Side-chain substitutions in a minibinder directed at a pectinesterase inhibitor domain

The target was a pectinesterase inhibitor domain-containing protein from the flowering plant clade Pentapetalae. Its site was a helical surface on which aspartates flanked a stretch of small side chains, and a 79-residue minibinder approached it with its first and third helices. All structures and changes in binding were computed, not measured, and reflect how a predictive model rated each interface.

Target sequence: MATGARSFMSLLFILFAWLHTIDLCQSASVNENSYVQDACSVTQYQDLCVHSLASFSNTAMRSPSKWARAGVSVTIGEAKTVNQYLIRLKNHYYRRLRGRNRVALLDCMETFQDTIDQLHKSLGILRKLSAANFESQMGDLTTFMSAALTDENTCLDGFEGQRGGGAQVNLLKNRVLNATYLTSNALALVNKLATSGLNSLTDP

Starting binder sequence: MTLRERRLIRLGKYLVETYAFSVFAYLRRRRESGSGSLRAVVSAALASPEFEEFFIKSMKKVFPDASDEEIRRVYELLR

Predicted starting complex, target first:
């Protein structure tokens, strides 16, 4: 009787401790993931947002401005990678392209230079946010991010309905698509900053 | 359509969508459930003289050589 009761109580303690440990682990994992997942909840490409920005969780936490800055910074990196690939295609494959794919490549080279410029202007604003200029800064930030996305999709549209170009054009299209996804996510983070930052940058 | 015209129209669409999304998120944060849809917010924005002024100013920041007439044509296409 006493031996059976102690064994039963020990099993209950072990089970309770095990269940409590599982809850704590899930809680801690959810909290760390919840910063980036909460930030990314406003984006269209949430898996990409989480994977591209997860390393910023312990720095950005719940700060809309730091998440927007992280999003734009990652997007600049991808846009520069696309621009390097465009230059290589122009130098090595241009004469092998036919028809509208040649025009589309030249259009992409022009528009992606503008994309990178607009993204840099956006990052510059995000690094110099002020309460006094916040409304004007959000207007400019929204405009420049929208222009970057415009030029990326204009590049991509130039290749739509075209045949040929082979693996190199398909690789370009996939890289430009990825850049549009990152830019769209960054713009969503900027929009969250614009709608919530007024309250966080000024006294309640 | 020319490259320039495609860029003007696409930028115009994105400015409207971005603005409307910001307004929609603001209304939701204030717990105003009557906003309905993003389409309704877009329609209200396009009817606003304040948004039209912002739209023209913003388009000119990206396209400084665009005329007011050119930009208003894009605006009317989006209504």
């Amino acid at each position: 009787m006493a031996t059976g009761a102690r064994s039963f109580m020990s099993l209950l303690f072990i089970l309770f401790a095990w269940l409590h440990t599982i809850d704590l682990c899930q809680s801690a994992s959810v909290n760390e993931n919840s910063y980036v997942q909460d930030a990314c909840s406003v984006t269209q490409y949430q898996d990409l947002c989480v994977h591209s920005l997860a390393s910023f969780s312990n720095t950005a936490m719940r700060s809309p401005s730091k998440w927007a800055r992280a999003g734009v910074s990652v997007t600049i990196g991808e846009a520069k990678t696309v621009n390097q690939y465009l230059i290589r295609l122009k130098n090595h494959y241009y004469r092998r392209l036919r028809g509208r794919n040649r025009v589309a490549l030249l259009d992409c080279m022009e528009t992606f230079q503008d994309t990178i410029d607009q993204l840099h202007k956006s990052l510059g604003i995000l690094r110099k946010l002020s309460a006094a200029n916040f409304e004007s800064q959000m207007g400019d930030l929204t405009t420049f991010m929208s222009a970057a996305l415009t030029d990326e999709n204009t590049c991509l549209d130039g290749f739509e309905g075209q045949r040929g170009g082979g693996a190199q054009v398909n690789l370009l299209k996939n890289r430009v698509l990825n850049a549009t996804y990152l830019t769209s996510n960054a713009l969503a983070l900027v929009n969250k900053l614009a709608t919530s930052g007024l309250n966080s940058l000024t006294d309640p | 359509m020319t490259l320039r015209e495609r860029r003007l129209i696409r930028l115009g669409k994105y400015l409207v969508e971005t603005y409307a999304f910001s307004v929609f998120a603001y209304l939701r944060r204030r717990r105003e459930s009557g906003s309905g849809s993003l389409r309704a917010v877009v329609s209200a924005a396009l009817a606003s003289p304040e948004f039209e002024e912002f739209f023209i100013k913003s388009m000119k920041k990206v396209f400084p050589d665009a005329s007011d007439e050119e930009i208003r044509r894009v605006y009317e296409l989006l209504r």

Each variant was made from the best design so far, termed the template. Substituted residues belong to the binder, and their contact partners to the target.

1. Val62→Gln replaced a third-helix valine that rested against target Ala147. The variant ranked lower than the starting design. Gln62 kept that contact, reached Thr143 and hydrogen-bonded to Gln118, so the added contacts did not explain the result; a longer, polar side chain may have fitted this spot poorly.

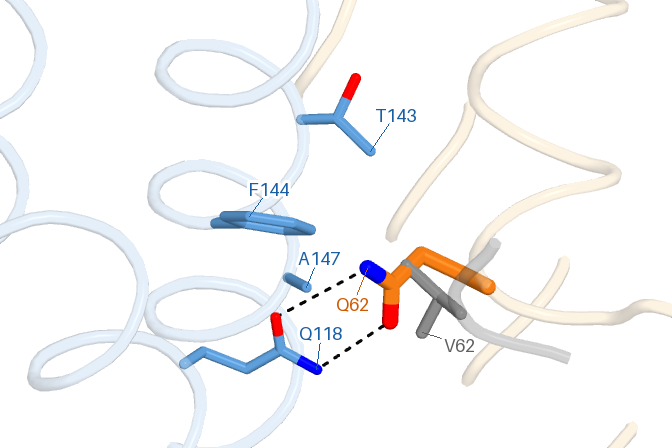
Val62→Gln, with the old side chain gray, the new one orange, and target Gln118, Thr143, Phe144 and Ala147 blue. Each close-up shows one of several predicted models, with close polar atoms joined by dashes; the text goes by what most predictions agree on, which may be fewer bonds.

2. Val62→Glu put an acid in place of the same valine beside Ala147. The modelled interaction became weaker. Glu62 found the same partners as glutamine had, but the binder shifted and its Lys61 no longer packed against target Asp140. Partly burying a charge near an acidic surface was probably costly.

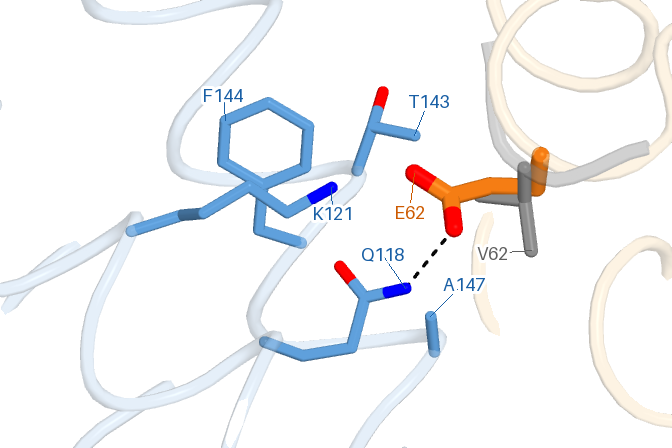
Val62→Glu near target Gln118, Lys121, Thr143 and Ala147, with the old binder superimposed on the new pose.

3. Leu3→Gln/Arg10→His altered the first helix, where Leu3 lay against Asp107 and Thr111, and Arg10 touched Thr150 and Asn153 and formed a salt bridge with Asp157. The calculation disfavored the pair. Gln3 moved to Thr154, His10 met Asp157 through a hydrogen bond, and binder Arg6 lost its bridge to Asp107. The effects of the two substitutions could not be separated.

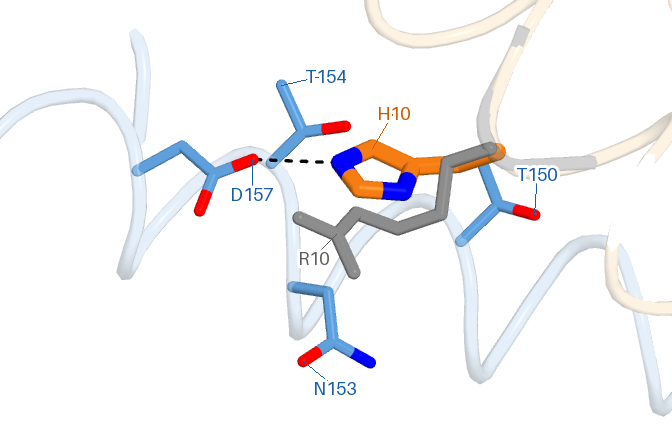
Arg10→His beside target Thr150, Asn153, Thr154 and Asp157, with the old binder overlaid on the new pose.

4. Arg7→Ser shortened a first-helix residue that formed salt bridges with Asp114 and Asp151. This variant was a far poorer predicted binder, and the model could not place it reliably. Serine presumably lacked both the reach and the charge to engage these aspartates.

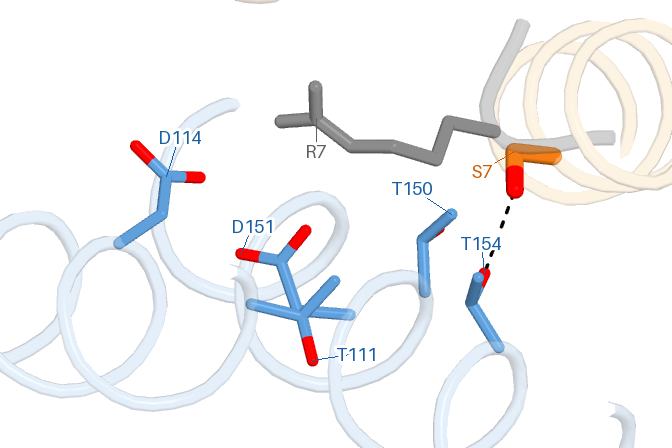
Arg7→Ser with target Thr111, Asp114, Thr150, Asp151 and Thr154.

5. Arg7→Lys offered Asp114 and Asp151 a different basic partner. The ranking was essentially unchanged, and the template kept arginine. Lys7 preserved the salt bridges and lay against Thr111, Thr150 and Thr154. Taken with the serine result, this suggested that a positive charge on a long side chain mattered more than the guanidinium group itself.

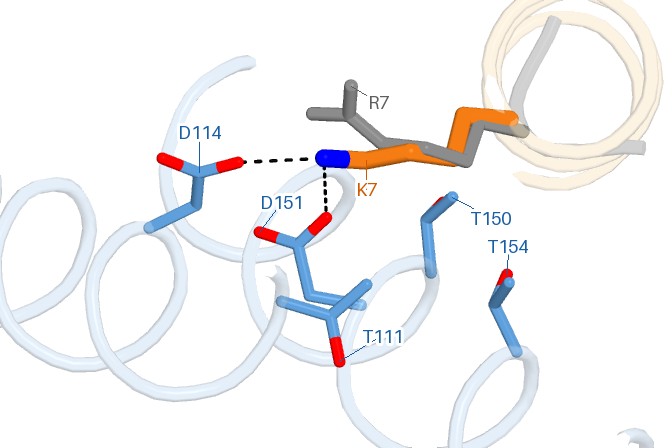
Arg7→Lys among target Thr111, Asp114, Thr150, Asp151 and Thr154.

6. Ser22→Leu, farther along the first helix, replaced a serine that hydrogen-bonded to Asn191. The modelled interaction grew stronger, and the variant became the template. Leu22 packed against Asn191 and Ala194, and covering this surface with a nonpolar side chain apparently outweighed the lost hydrogen bond.

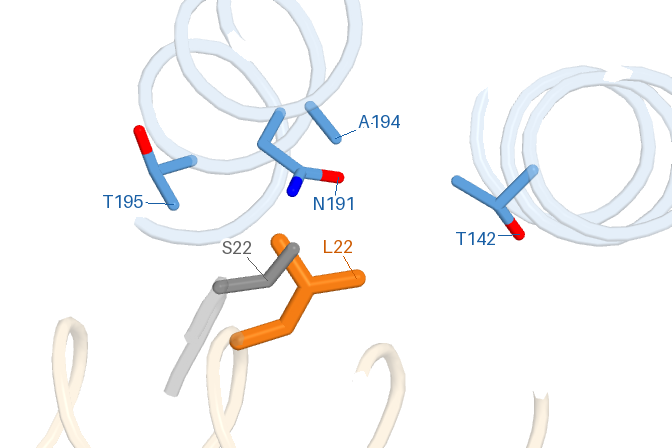
Ser22→Leu with target Thr142, Asn191, Ala194 and Thr195.

7. Tyr14→Asn removed a first-helix ring that covered Ser146, Leu149 and Thr150 and hydrogen-bonded to Asn153. The variant ranked about level with the template and was not retained. Asn14 formed a hydrogen bond with Thr150, and binder Thr18 with Ser146, which may have offset the lost packing.

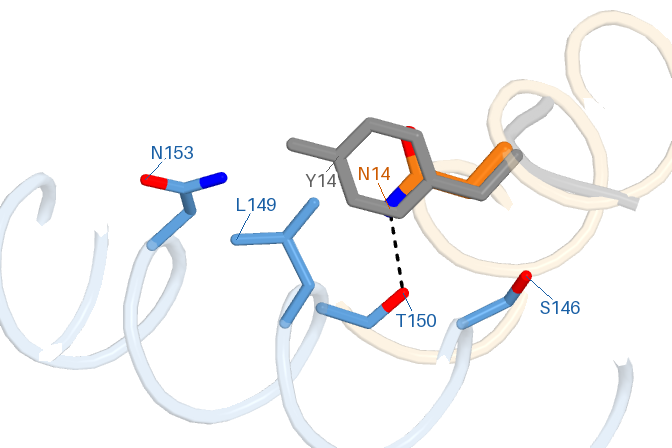
Tyr14→Asn beside target Ser146, Leu149, Thr150 and Asn153.

8. Arg29→Gln/Val62→Tyr changed both the valine beside Ala147 and a first-helix arginine that touched Asn199 and hydrogen-bonded to the Thr195 backbone. By the model, this variant was much less likely to bind. Gln29 only grazed Thr195, while Tyr62 contacted Gln118 and Ala147 and hydrogen-bonded to Asp151. The lost backbone bond, the bulk of the ring, or both could have been responsible.

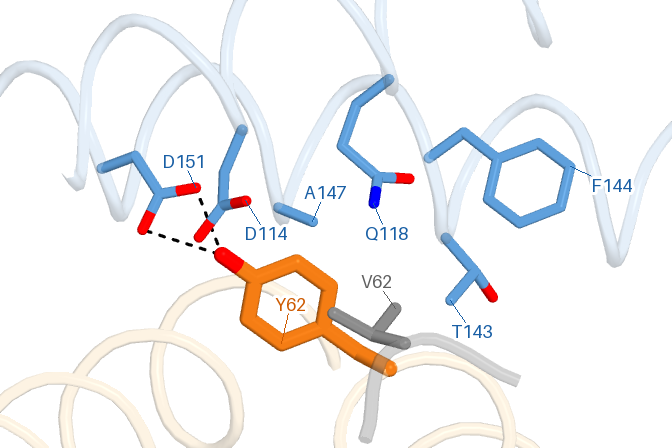
Val62→Tyr with target Asp114, Gln118, Ala147 and Asp151.

9. Arg30→Met/Phe54→Asn replaced a first-helix arginine that brushed Thr202 and Asp203, and a third-helix ring that lay over Gly139. The variant ranked lower. Neither new residue held a steady contact, the pose shifted, and binder Leu22 and Ser58 parted from Ala194 and Thr143, respectively. Loss of the ring was a plausible cause, although it was not tested alone.

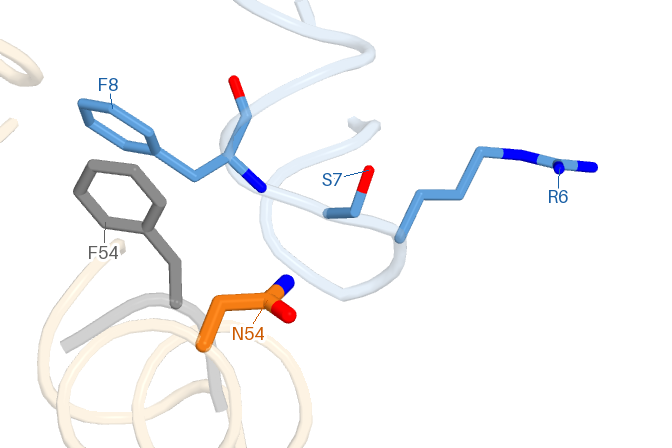
Phe54→Asn with target Arg6, Ser7 and Phe8, the old binder being superimposed on the new pose.

10. Arg10→Glu/Arg29→Ala exchanged the arginine paired with Asp157 and the one bonded to the Thr195 backbone. The calculation strongly disfavored the combination and gave no dependable binding geometry. Repulsion between Glu10 and the acidic site was a reasonable inference, but truncating Arg29 may also have contributed.

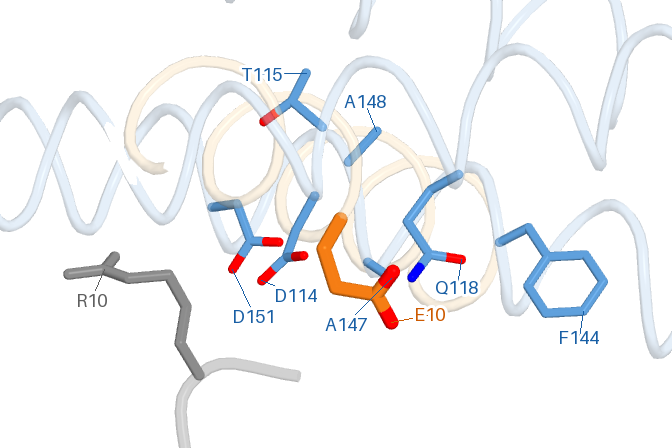
Arg10→Glu, with the variant overlaid on the earlier pose, near target Asp114, Gln118, Phe144 and Asp151.

11. Ser33→Ala affected a loop residue with no lasting target contact. Predicted binding hardly changed, and the template stood. Ala33 likewise stayed clear of the target, as expected for a position outside the interface.

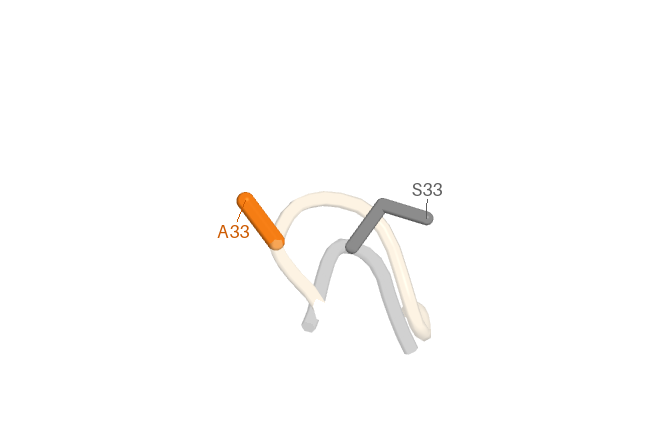
Ser33→Ala, with no target residue near enough to be drawn.

12. Tyr14→Phe/Val62→Phe removed the hydroxyl from the tyrosine bonded to Asn153 and enlarged the residue beside Ala147. The variant ranked far lower, and its placement was uncertain. Because position 14 had tolerated asparagine, whereas every larger residue at 62 had accompanied a decline, crowding at 62 seemed the likelier cause, though it was not isolated.

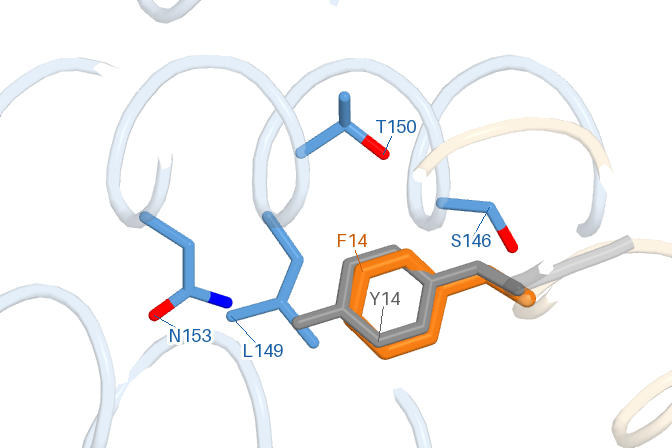
Tyr14→Phe with target Ser146, Leu149, Thr150 and Asn153.

13. Arg6→Val replaced the first-helix arginine that formed a salt bridge with Asp107. The calculation showed no clear preference, so arginine was kept. Val6 made only glancing contact with Thr154, implying that this bridge contributed much less than those of neighboring binder Arg7.

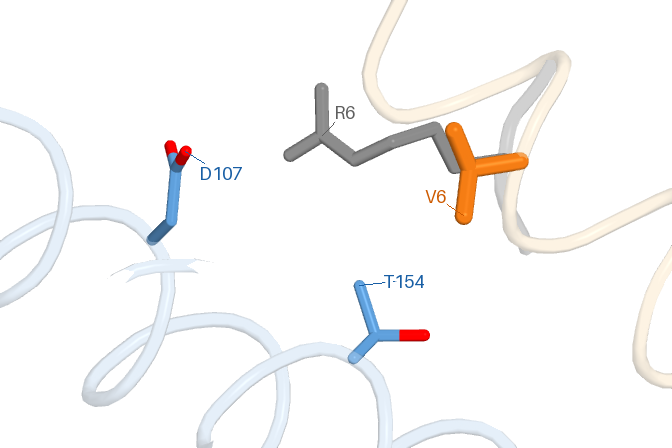
Arg6→Val with target Asp107 and Thr154.

14. Thr18→Ala trimmed a first-helix residue that rested on Thr142. The result was a better predicted binder, which became the template. Ala18 scarcely reached Thr142 and Ser146, but binder Tyr19 now lay against Thr142 and hydrogen-bonded to Thr143 and the Gly139 backbone, while binder Phe54 and Ser58 lost their contacts there. The smaller side chain may have let the helix settle differently.

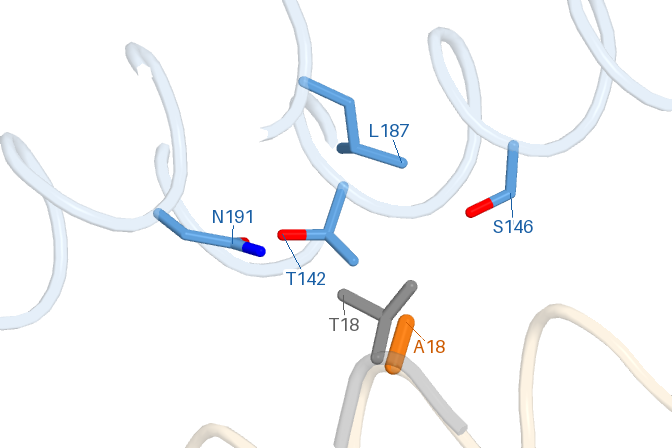
Thr18→Ala near target Thr142, Ser146, Leu187 and Asn191.

15. Leu3→Pro replaced the leucine that, in this template, touched Asp107, Glu110 and Thr111. The modelled interaction weakened sharply. Pro3 made no stable contact, binder Arg6 lost its salt bridge, and binder Tyr19 withdrew from Gly139 and Thr142. As with glutamine here, lost leucine packing was a possible cause, and proline may also have disturbed the start of the helix.

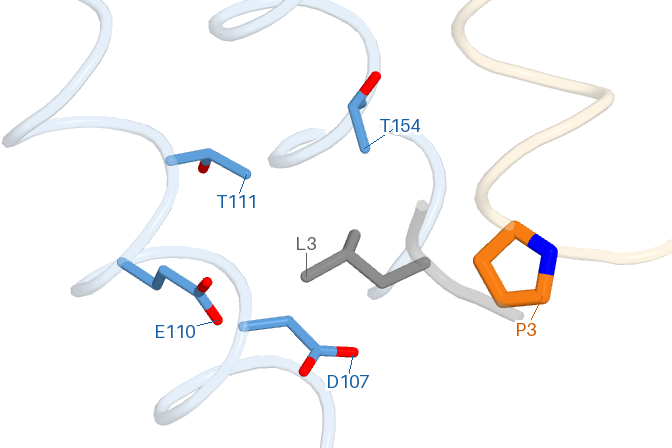
Leu3→Pro with target Asp107, Glu110, Thr111 and Thr154.

16. Arg6→Phe/Leu22→Val changed the arginine paired with Asp107 and the leucine then lying against Thr142 and Ala194. A much poorer predicted binder resulted. Phe6 found no steady partner, Val22 touched Ala194 and Thr195, and binder Leu3 lost Thr111. The earlier tolerance of valine at position 6 pointed toward the shortening at 22, but an effect of Phe6 could not be excluded.

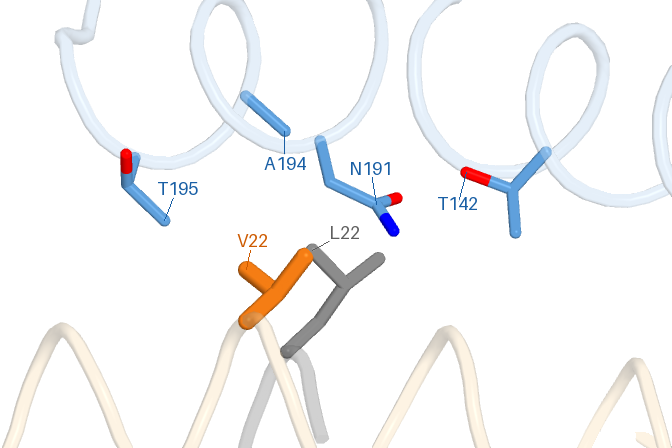
Leu22→Val beside target Thr142, Asn191, Ala194 and Thr195.

17. Tyr14→Asn/Arg31→Gly replaced the tyrosine that touched Leu149 and Thr150 and bonded to Asn153, along with a loop arginine lacking steady contacts. The calculation favored this variant, and it became the template. Asn14 hydrogen-bonded to Thr150 and Asn153, binder Leu15 moved from Thr143 to Ser146, and binder Phe54 lay over Gly139 and Thr142. Since Asn14 alone had been neutral earlier, the gain may have depended on Gly31, on the Ala18 now present, or on both.

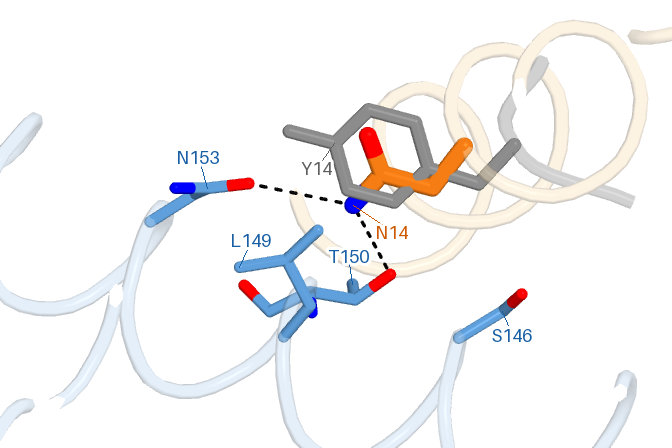
Tyr14→Asn with target Ser146, Leu149, Thr150 and Asn153.

18. Arg10→Gln neutralized the residue that lay along Thr150 and Asn153 and paired with Asp157. By the model, the variant was about as likely to bind as the template, which was retained. Gln10 kept the packing without the salt bridge, suggesting that a positive charge was dispensable here.

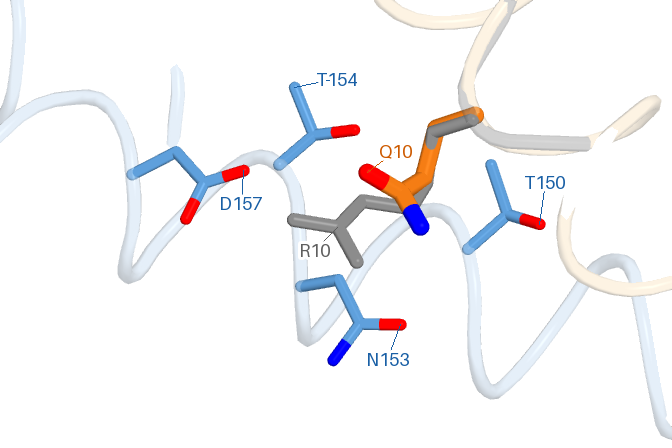
Arg10→Gln beside target Thr150, Asn153, Thr154 and Asp157.

The best design overall was variant 17, which carried Tyr14→Asn/Thr18→Ala/Ser22→Leu/Arg31→Gly. It ranked far higher than the starting design, and its interface was predicted with confidence.

Final binder sequence: MTLRERRLIRLGKNLVEAYAFLVFAYLRRRGESGSGSLRAVVSAALASPEFEEFFIKSMKKVFPDASDEEIRRVYELLR

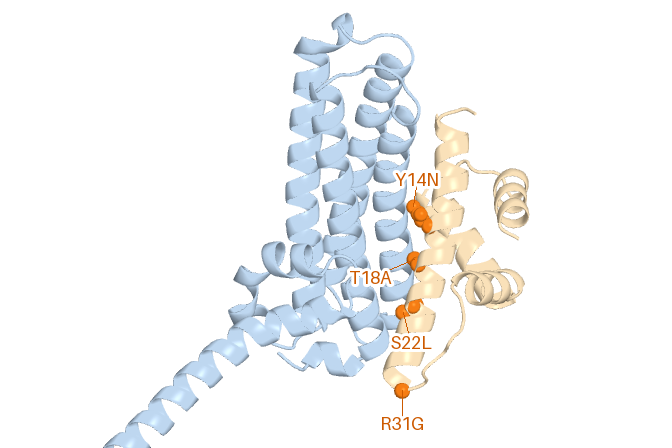
The final complex, with the target pale blue, the binder pale orange and the side chains that differ from the start as orange spheres.

The predictions favored a binder whose first helix presented a long, positively charged side chain at position 7, either arginine or lysine, to target Asp114 and Asp151. The salt bridges from binder positions 6 and 10 could each be given up with little change. Leucine was preferred at position 22, near target Asn191, and at position 3, against Asp107 and Thr111. Between them, alanine was favored over threonine at 18, and asparagine at 14 suited the polar Thr150 and Asn153, although it accompanied a gain only alongside binder Ala18 and Gly31. Binder Leu11 covered target Ser146, Ala147 and Thr150 but was never varied.

On the third helix, the calculation preferred compact valine at 62 against target Ala147. Binder Phe54 over Gly139 also appeared worth keeping, as did the first helix's Arg29 at the Thr195 backbone, though both were changed only in pairs. The predictions argued against serine at 7, proline at 3 and longer polar residues at 62. With less certainty, because other substitutions came with them, they also disfavored an acid at 10, valine at 22 and aromatic rings at 62.